# Side-chain changes in a minibinder against a Nocardia DUF4440 protein

The target was a DUF4440 domain-containing protein from Nocardia.

Target sequence: MLSGIEIVVMPGDPDLADVIEALHSDLAEWMGSNAPPKVFDRFANALHDEFSSVTTAGQVVDRDTLLAGVWSARNAQPGFDIAITDIEEIAQGGGILTVRFTAENRQGELRSRRLVTAVLINTDHGYLWRSVHETTTAPVE

Starting minibinder: SEEERQKRRRAIAFFVSDLVNNLVDLIDTVDPEKLDEARAKVAAVLAEALENFQLETEEDKEYARQQVEKLFRELVARIERRQRRYRRAKRQ

Here is the predicted structure of the unmutated complex.
């Protein structure tokens, strides 16, 4: 029996790693180059209308404030990149997905790591980012 | 309008704070004997970011500059505290 000959392509949820990496790739391209406006639009459209973020400084930032800042930061850090590792699905149910991952900002020789917990909403059009909570990987005094 | 000006200022303050906070991790993890070098690299990154930041008015640019300077001073204070702790630990 040649069971591996026919590949069944299943329409379904996007790969979690691809979703997380795509968001951060768009953000890094925007902040690290003179990226075309469509890169910003992809980043912005991935965010739920009620998106908010808790920053490493403990500040709650809503969608509009974050997007205004990101827009202004086009090519502010030339060569900026973000690496995603250690993706863990924490919980899933009722169209809600909670994940944890490590994000490492890179620019030249500079590195900065943070742990991220995020809530994603599964919709007919893919996942939307509902909430992000970021914590530094090292204690702050 | 005043409401729009305050929204722009909040966005500027958020981005500058986020940028500085992302650099704090570097300061906390770098070899203590290289902290002066790390300070110089952080200053260069902030200066370049401020130069490239796309702001419409000179008032917004000056506000951004003031936020960067404020937060950089706080970062320098953090560096100096870490250096003092390191020197104390070596002497004991």
């Amino acid at each position: 029996m040649l069971s591996g000959i026919e590949i069944v392509v299943m329409p379904g949820d996007p790969d979690l790693a691809d979703v997380i990496e795509a968001l951060h790739s768009d953000l890094a391209e925007w902040m690290g180059s003179n990226a075309p406006p469509k890169v910003f639009d992809r980043f912005a459209n991935a965010l739920h209308d009620e998106f908010s973020s808790v920053t490493t400084a403990g500040q709650v930032v809503d969608r509009d404030t974050l997007l205004a800042g990101v827009w202004s930061a086009r090519n502010a850090q030339p060569g900026f990149d973000i690496a995603i590792t250690d993706i863990e699905e924490i919980a899933q149910g009722g169209g809600i997905l909670t994940v944890r991952f490590t994000a490492e900002n890179r620019q030249g020789e500079l590195r900065s790591r943070r742990l991220v917990t995020a809530v994603l909403i599964n919709t007919d059009h893919g996942y939307l980012w509902r909430s992000v909570h970021e914590t530094t990987t090292a204690p702050v005094e | 309008s005043e409401e729009e000006r305050q929204k722009r200022r909040r966005a500027i303050a958020f981005f500058v704070s986020d940028l500085v906070n992302n650099l704090v991790d570097l300061i906390d993890t770098v070899d203590p004997e290289k902290l002066d070098e790390a300070r110089a690299k952080v200053a260069a990154v902030l200066a370049e970011a401020l130069e490239n930041f796309q702001l419409e008015t000179e008032e917004d640019k000056e506000y951004a500059r003031q936020q960067v300077e404020k937060l950089f001073r706080e970062l320098v204070a953090r560096i100096e505290r870490r250096q003092r702790r390191y020197r104390r630990a070596k002497r004991q």

All structures and outcomes here were computed rather than measured, with each shift in binding reflecting how a structure prediction model rated that mutant's interface.

## The end of helix 2 and the middle of helix 1

Asn52Ile was a large predicted loss for binding relative to the starting design, which served as the template until a mutant surpassed it. Asn52, at the end of the binder's helix 2, had hydrogen-bonded to the backbone of target Asn75 and rested against that residue and Ala76. An isoleucine side chain cannot form such a bond, which may explain the loss, although the mutant could not be placed reliably on the target.

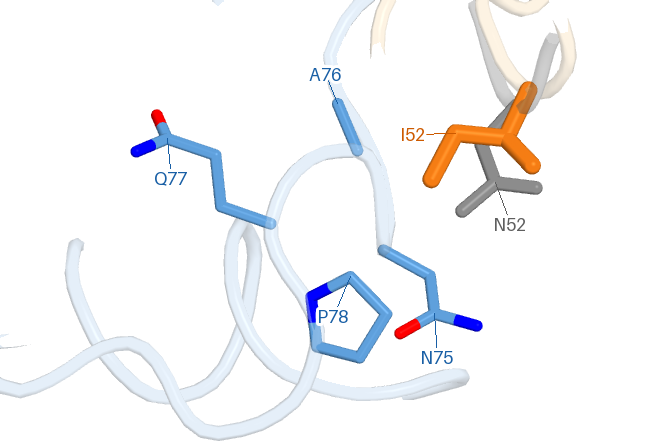
Asn52Ile is shown with the old side chain in gray, the new one in orange, and target Asn75, Ala76, Gln77 and Pro78 in blue. In every panel, a dashed line is a polar contact in that particular model; the discussion ignores those that don't recur across predictions.

Asn22Thr could be called a loser for predicted binding. In the template, this helix 1 residue made a backbone hydrogen bond with target Ser112. The mutant's position on the target was uncertain, so its contacts offered no explanation. Threonine branches at its β-carbon, close to the main chain, and may have fitted poorly within the helix.

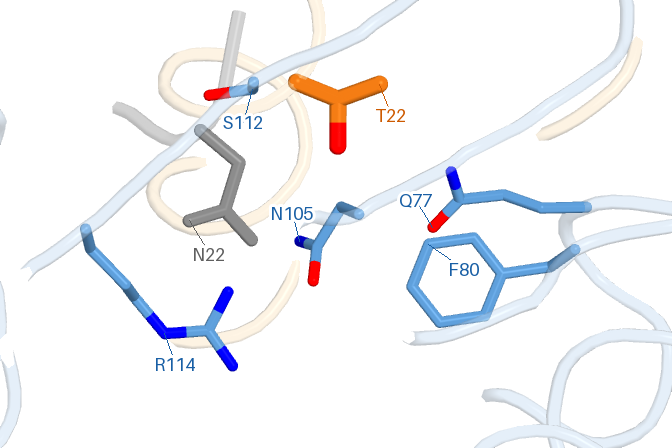
Asn22Thr is shown among target Gln77, Phe80, Asn105, Ser112 and Arg114.

In terms of modelled binding, the Asn52Tyr mutant was impaired. The amide that had reached the backbone of target Asn75 was gone, and no dependable bound arrangement emerged. Tyrosine can form hydrogen bonds, but its hydroxyl lies at the far end of a rigid ring, probably too far out to stand in for asparagine.

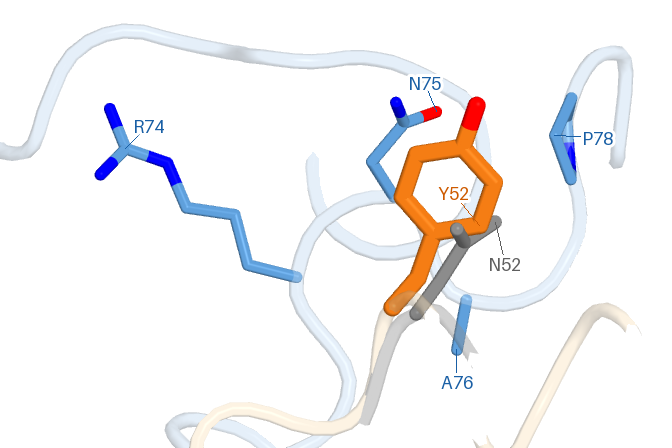
Asn52Tyr appears beside target Arg74, Asn75, Ala76 and Pro78.

## The binder's loop and helix 3

When Gln54Trp was introduced into the template, predicted binding declined. Gln54, in the loop after helix 2, had lain against target Ser72 and Arg74 and shared a main-chain hydrogen bond with Ser72. Tryptophan keeps the same backbone groups, but its bulky ring may have kept the loop from approaching closely. The modelled complex was too uncertain to confirm this.

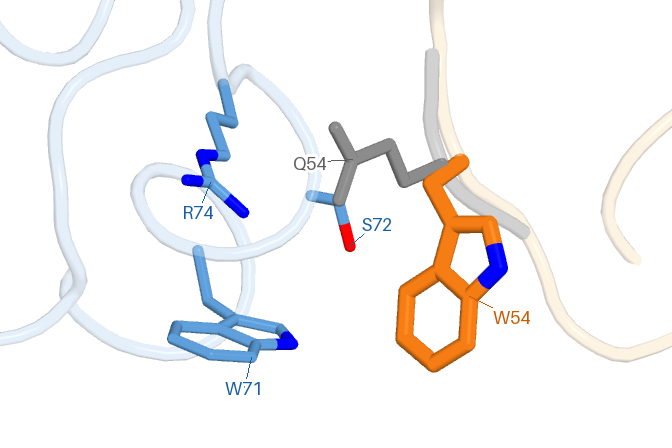
Gln54Trp is drawn with target Trp71, Ser72 and Arg74.

The computed verdict on Arg85Glu was essentially unchanged binding, and the change was not retained. Neither side chain made a consistent contact with the target from this position in helix 3. Even a reversal of charge apparently mattered little outside the contact surface.

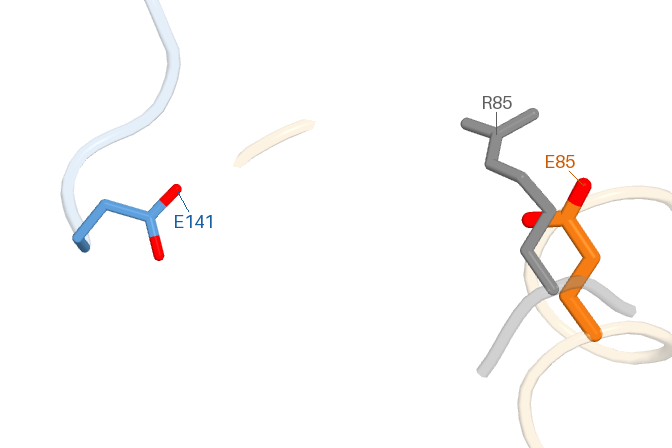
Arg85Glu is shown with target Glu141.

## Facing the target's helix and the loop that follows it

Checked in silico, Phe15Ala looked like a large upgrade, and this mutant became the template. Phe15 had extended from helix 1 to target Met31, Gly69 and Ala73, whereas alanine touched only Gly69. The effects spread along the binder: Gln54 gained a hydrogen bond to the backbone of target Trp71, and Phe53 exchanged a contact with target Ser72 for one with Ala76. Binder Val45 and Asn52 lost their packing against target Leu110 and Ala76, respectively. The ring had probably been too large for the space, and a methyl group let the two helices settle together.

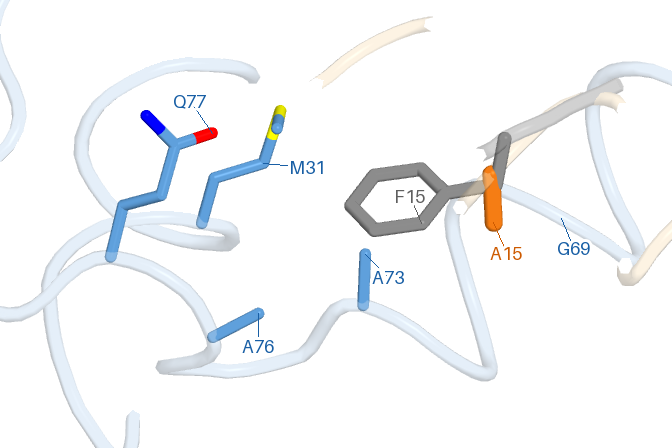
Phe15Ala appears with target Met31, Gly69, Ala73, Ala76 and Gln77.

Arg10Val was a loss for predicted binding against this new template. Arg10, in helix 1, had only grazed target Thr65, while valine packed against it. The added contact did not account for the result. One possibility is that a flexible, charged side chain suited this edge of the interface better than a hydrophobic one.

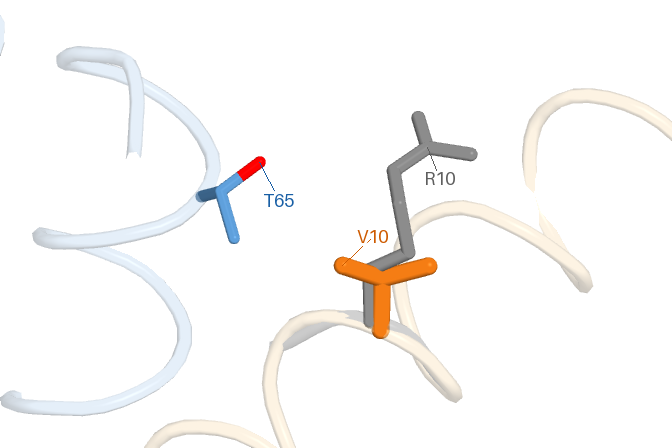
Arg10Val is drawn next to target Thr65.

Ala11Phe counted as a loser in the binding predictions. Ala11, also in helix 1, had touched target Ala68, and the ring spread across Thr65, Ala68 and Gly69. Binder Leu23 and Val45 picked up contacts with target Leu110, as did binder Asn52 with target Ala76, but Gln54 lost its bond to the target's Trp71 backbone. Bulk between the helices seemed to shift the binder at a cost that the extra packing did not repay.

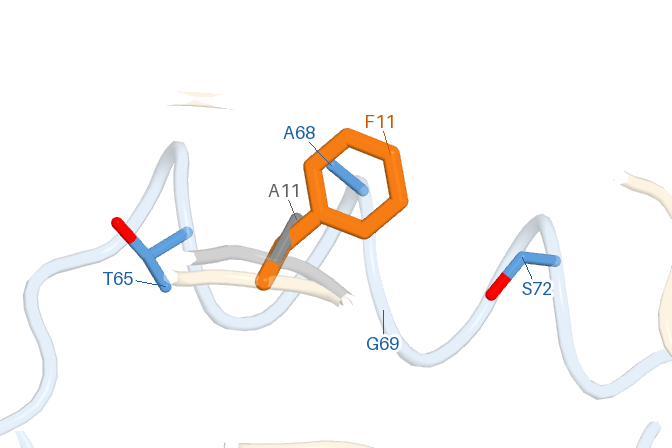
Ala11Phe is shown against target Thr65, Ala68, Gly69 and Ser72.

As far as predicted binding went, the Phe53Met mutant was about the same, so the template kept phenylalanine. The ring of this loop residue had rested on target Ala73 and Ala76, whereas methionine merely brushed Ser72 and Ala76. Close aromatic packing here therefore appeared dispensable, at least with another hydrophobic side chain in its place.

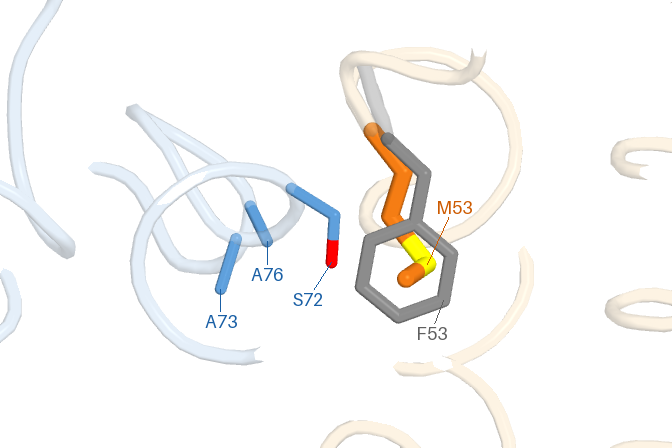
Phe53Met appears beside target Ser72, Ala73 and Ala76.

With Ala11Ile placed in the template, modelled binding fell sharply. Isoleucine still met target Ala68, and binder Asn52 regained target Ala76, but binder Ala15 parted from target Gly69 and Gln54 again lost its bond to the target's Trp71 backbone. Both larger residues tried at position 11 thus disturbed the same distant hydrogen bond. Isoleucine may have been especially disruptive because its branch lies near the backbone, where it cannot swing out of the way.

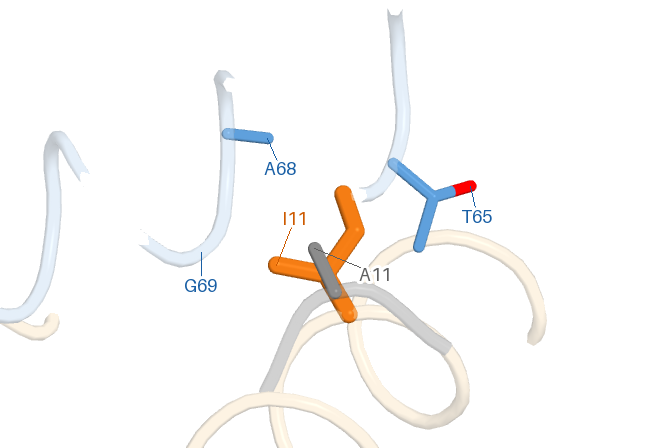
Ala11Ile is drawn with target Thr65, Ala68 and Gly69.

For Asn52Phe, the predicted verdict was greatly reduced binding. The change removed the side chain that bonded to the backbone of target Asn75, and the mutant found no convincing placement. Together with the isoleucine and tyrosine mutants, this suggested that the target loop needed a compact polar partner, both before and after the change at binder position 15.

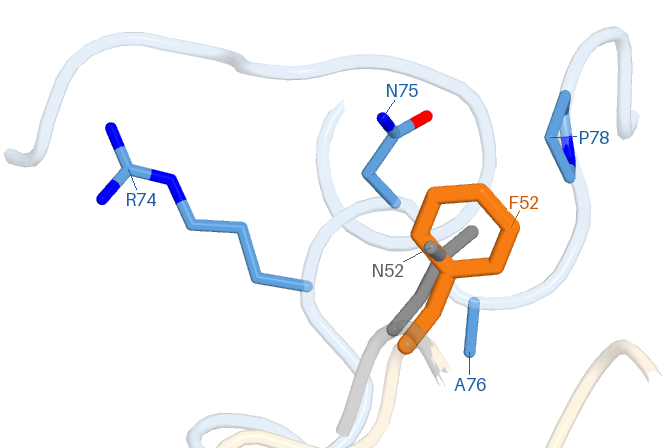
Asn52Phe is shown near target Arg74, Asn75, Ala76 and Pro78.

Examined computationally, Arg10Phe looked like a downgrade. As with valine, the glancing contact between arginine and target Thr65 gave way to firmer packing. Two hydrophobic residues of very different shape had now fared worse, which pointed to the loss of arginine's charge or its good helix-forming tendency, although the contacts could not settle the matter.

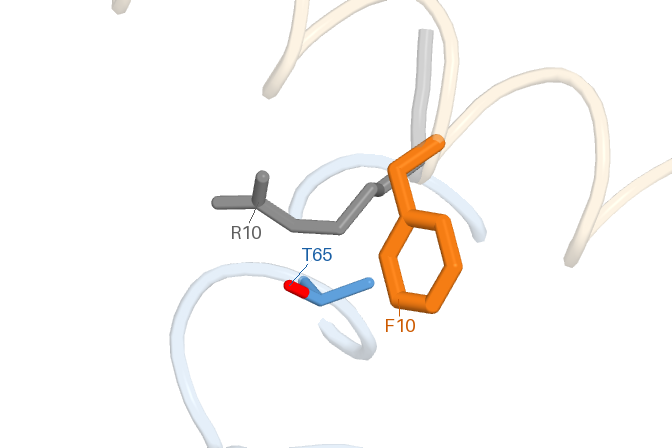
Arg10Phe appears alongside target Thr65.

## The target's strands and neighbouring loops

Leu26His was a predicted gain for binding and was carried forward with Phe15Ala. Both side chains packed from helix 1 onto Leu110, in a target strand, so the contacts gave no clear reason for the improvement. Histidine offers a flat packing face along with polar nitrogens, a combination that may suit a site where a leucine side chain lies beside polar backbone groups.

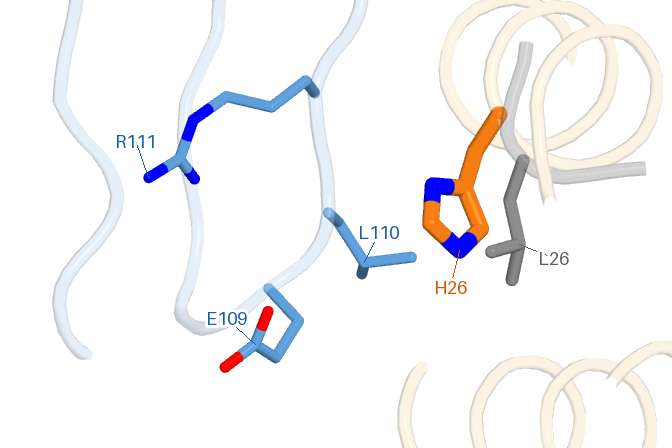
Leu26His is drawn with target Glu109, Leu110 and Arg111.

Ala49Met had to be called a loser for computed binding. Like alanine, methionine at this helix 2 position touched only target Ala76. Binder Phe53 gained a contact with target Ser72, but helix 1 gave up the hydrogen bonds from Asn22 to target Asn105 and from Asp25 to the backbone of target Arg113. The longer side chain may have tilted the binder away from those strands.

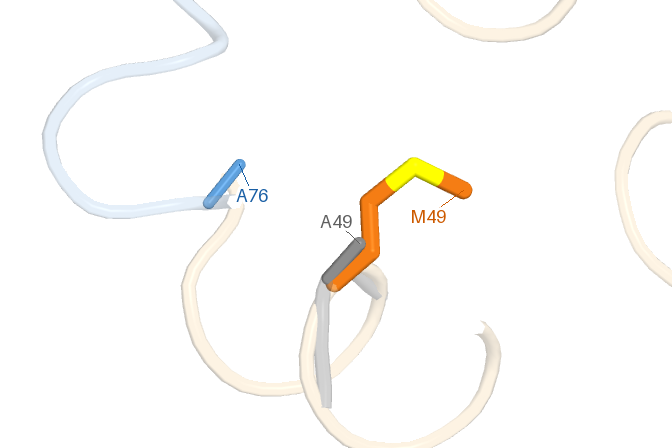
Ala49Met is shown opposite target Ala76.

In its expected binding, the Asn22Gly mutant was little changed, and it was not adopted. In this template Asn22 bonded to target Asn105 and lay against Ser112; glycine instead made a backbone hydrogen bond with Ser112. Binder Val45 and Asn52 gained packing on target Gln107 and Ala76, respectively, while hydrogen bonds were lost from Asp25 to target Ser112 and from Gln54 to target Trp71 and Arg74. Since the side chain could be removed altogether, the earlier threonine result more likely reflected an awkward shape than a missing amide, though the templates differed.

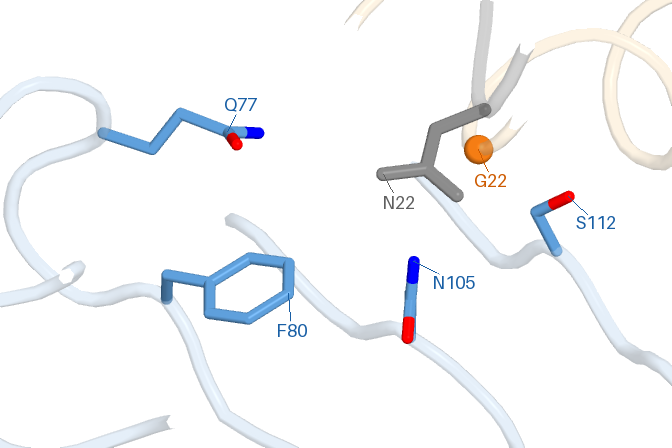
Asn22Gly appears among target Gln77, Phe80, Asn105 and Ser112.

When Asp25Asn was introduced, predicted binding improved, and the change joined Ala15 and His26 in the template. Aspartate at this helix 1 position had packed against target Ser112 and hydrogen-bonded to both that residue and the backbone of Arg113. Asparagine preserved all of this and also reached target Thr136. The two side chains are nearly the same size, but the amide is uncharged and can donate as well as accept hydrogen bonds, so it was probably easier to bury against the strands.

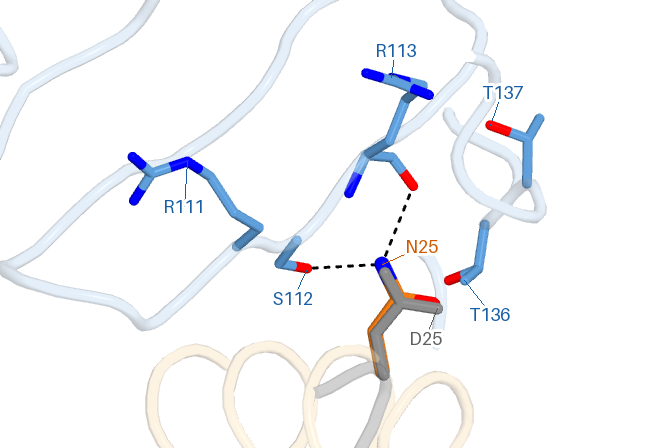
Asp25Asn is drawn with target Arg111, Ser112, Arg113, Thr136 and Thr137.

## The flank of helix 1

The modelled verdict on Ala13Asp was no appreciable change in binding, and alanine stayed. Neither residue kept up a contact with the target. Although position 13 lay between the sensitive positions 11 and 15 in sequence, a helix turns about 100 degrees per residue, which presumably directed the new charge away from the interface.

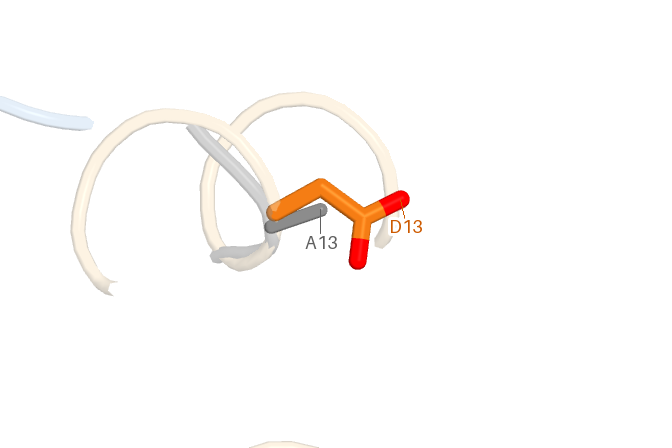
Ala13Asp is shown with no target residue near enough to be drawn.

Tested in silico, Asn21Gln looked like an even trade and was not kept. Asn21 had only skimmed the target loop at Thr56 and Ala57. Glutamine, longer by one methylene group, packed against Thr56, while binder Gln54 lost its bond to the target's Trp71 backbone and its packing on Ser72. The local gain and the distant losses may have cancelled.

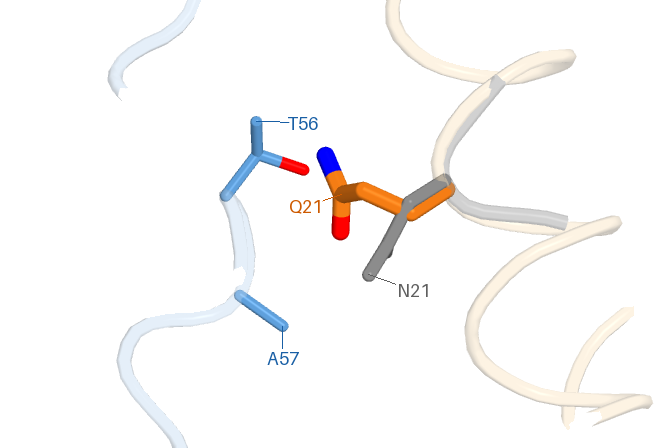
Asn21Gln appears next to target Thr56 and Ala57.

Asn21Val was a loss for modelled binding. Valine turned asparagine's light touch on the target loop into packing against Ala57, and binder Asn52 gained packing on target Asn75, so the contacts alone did not explain the decline. Because glutamine had been tolerated, the position may have preferred a polar side chain or one without a β-branch.

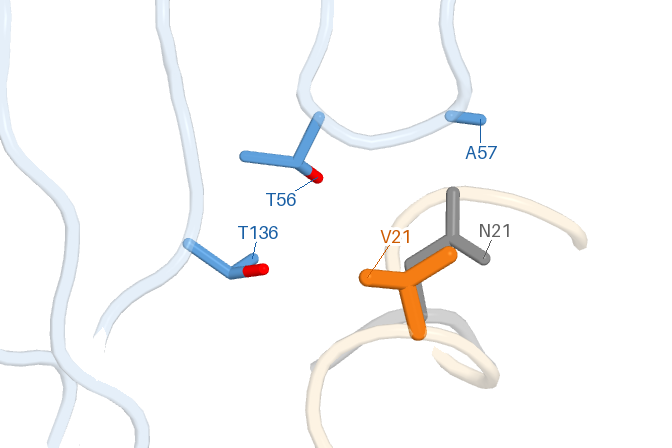
Asn21Val is drawn with target Thr56, Ala57 and Thr136.

## The interface as a whole

The best design overall combined Phe15Ala, Asp25Asn and Leu26His. It was predicted to bind far better than the starting design, and its interface was modelled with confidence.

Final sequence: SEEERQKRRRAIAFAVSDLVNNLVNHIDTVDPEKLDEARAKVAAVLAEALENFQLETEEDKEYARQQVEKLFRELVARIERRQRRYRRAKRQ

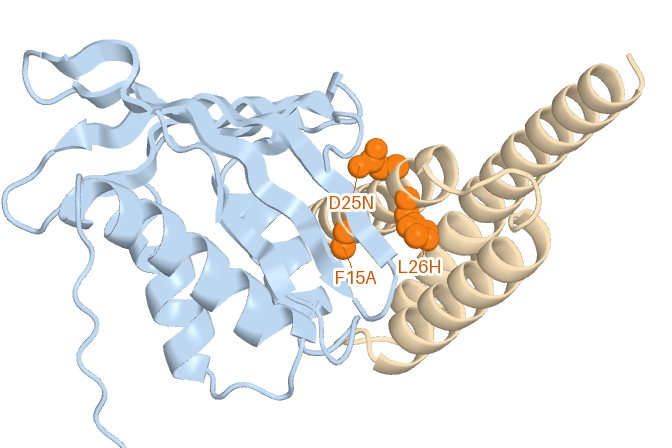
The final complex is shown with the target in pale blue, the binder in pale orange, and the side chains changed by Phe15Ala, Asp25Asn and Leu26His as orange spheres.

The predictions favored small side chains where the target itself presented small ones: binder Ala11, Ala15 and Ala49 against target Ala68, Gly69 and Ala76, respectively. Around these, binder Phe14 covered target Val61 and Leu66, Leu19 met target Gln77, and Lys41 formed a salt bridge with target Glu109, although those positions were never varied.

Along the target's strands, the preference was for polar residues that could also pack. In the final model, binder Asn25 bonded to target Ser112 and the Arg113 backbone, while His26 lay on target Leu110 and bonded to the Arg111 backbone. At the target's helix end and loop, the predictions favored keeping the binder's amides, with Asn52 reaching the backbone of target Asn75 and Gln54 engaging target Trp71, Ser72 and Arg74.

By the same predictions, a binder for this target should avoid bulk at positions 11, 15 and 49, hydrophobic or aromatic replacements at 10 and 52, tryptophan at 54, and β-branched residues at 21 and 22. Extra packing alone was a poor guide, and the favored surface paired closely fitting alanines with polar groups placed to meet the target's backbone.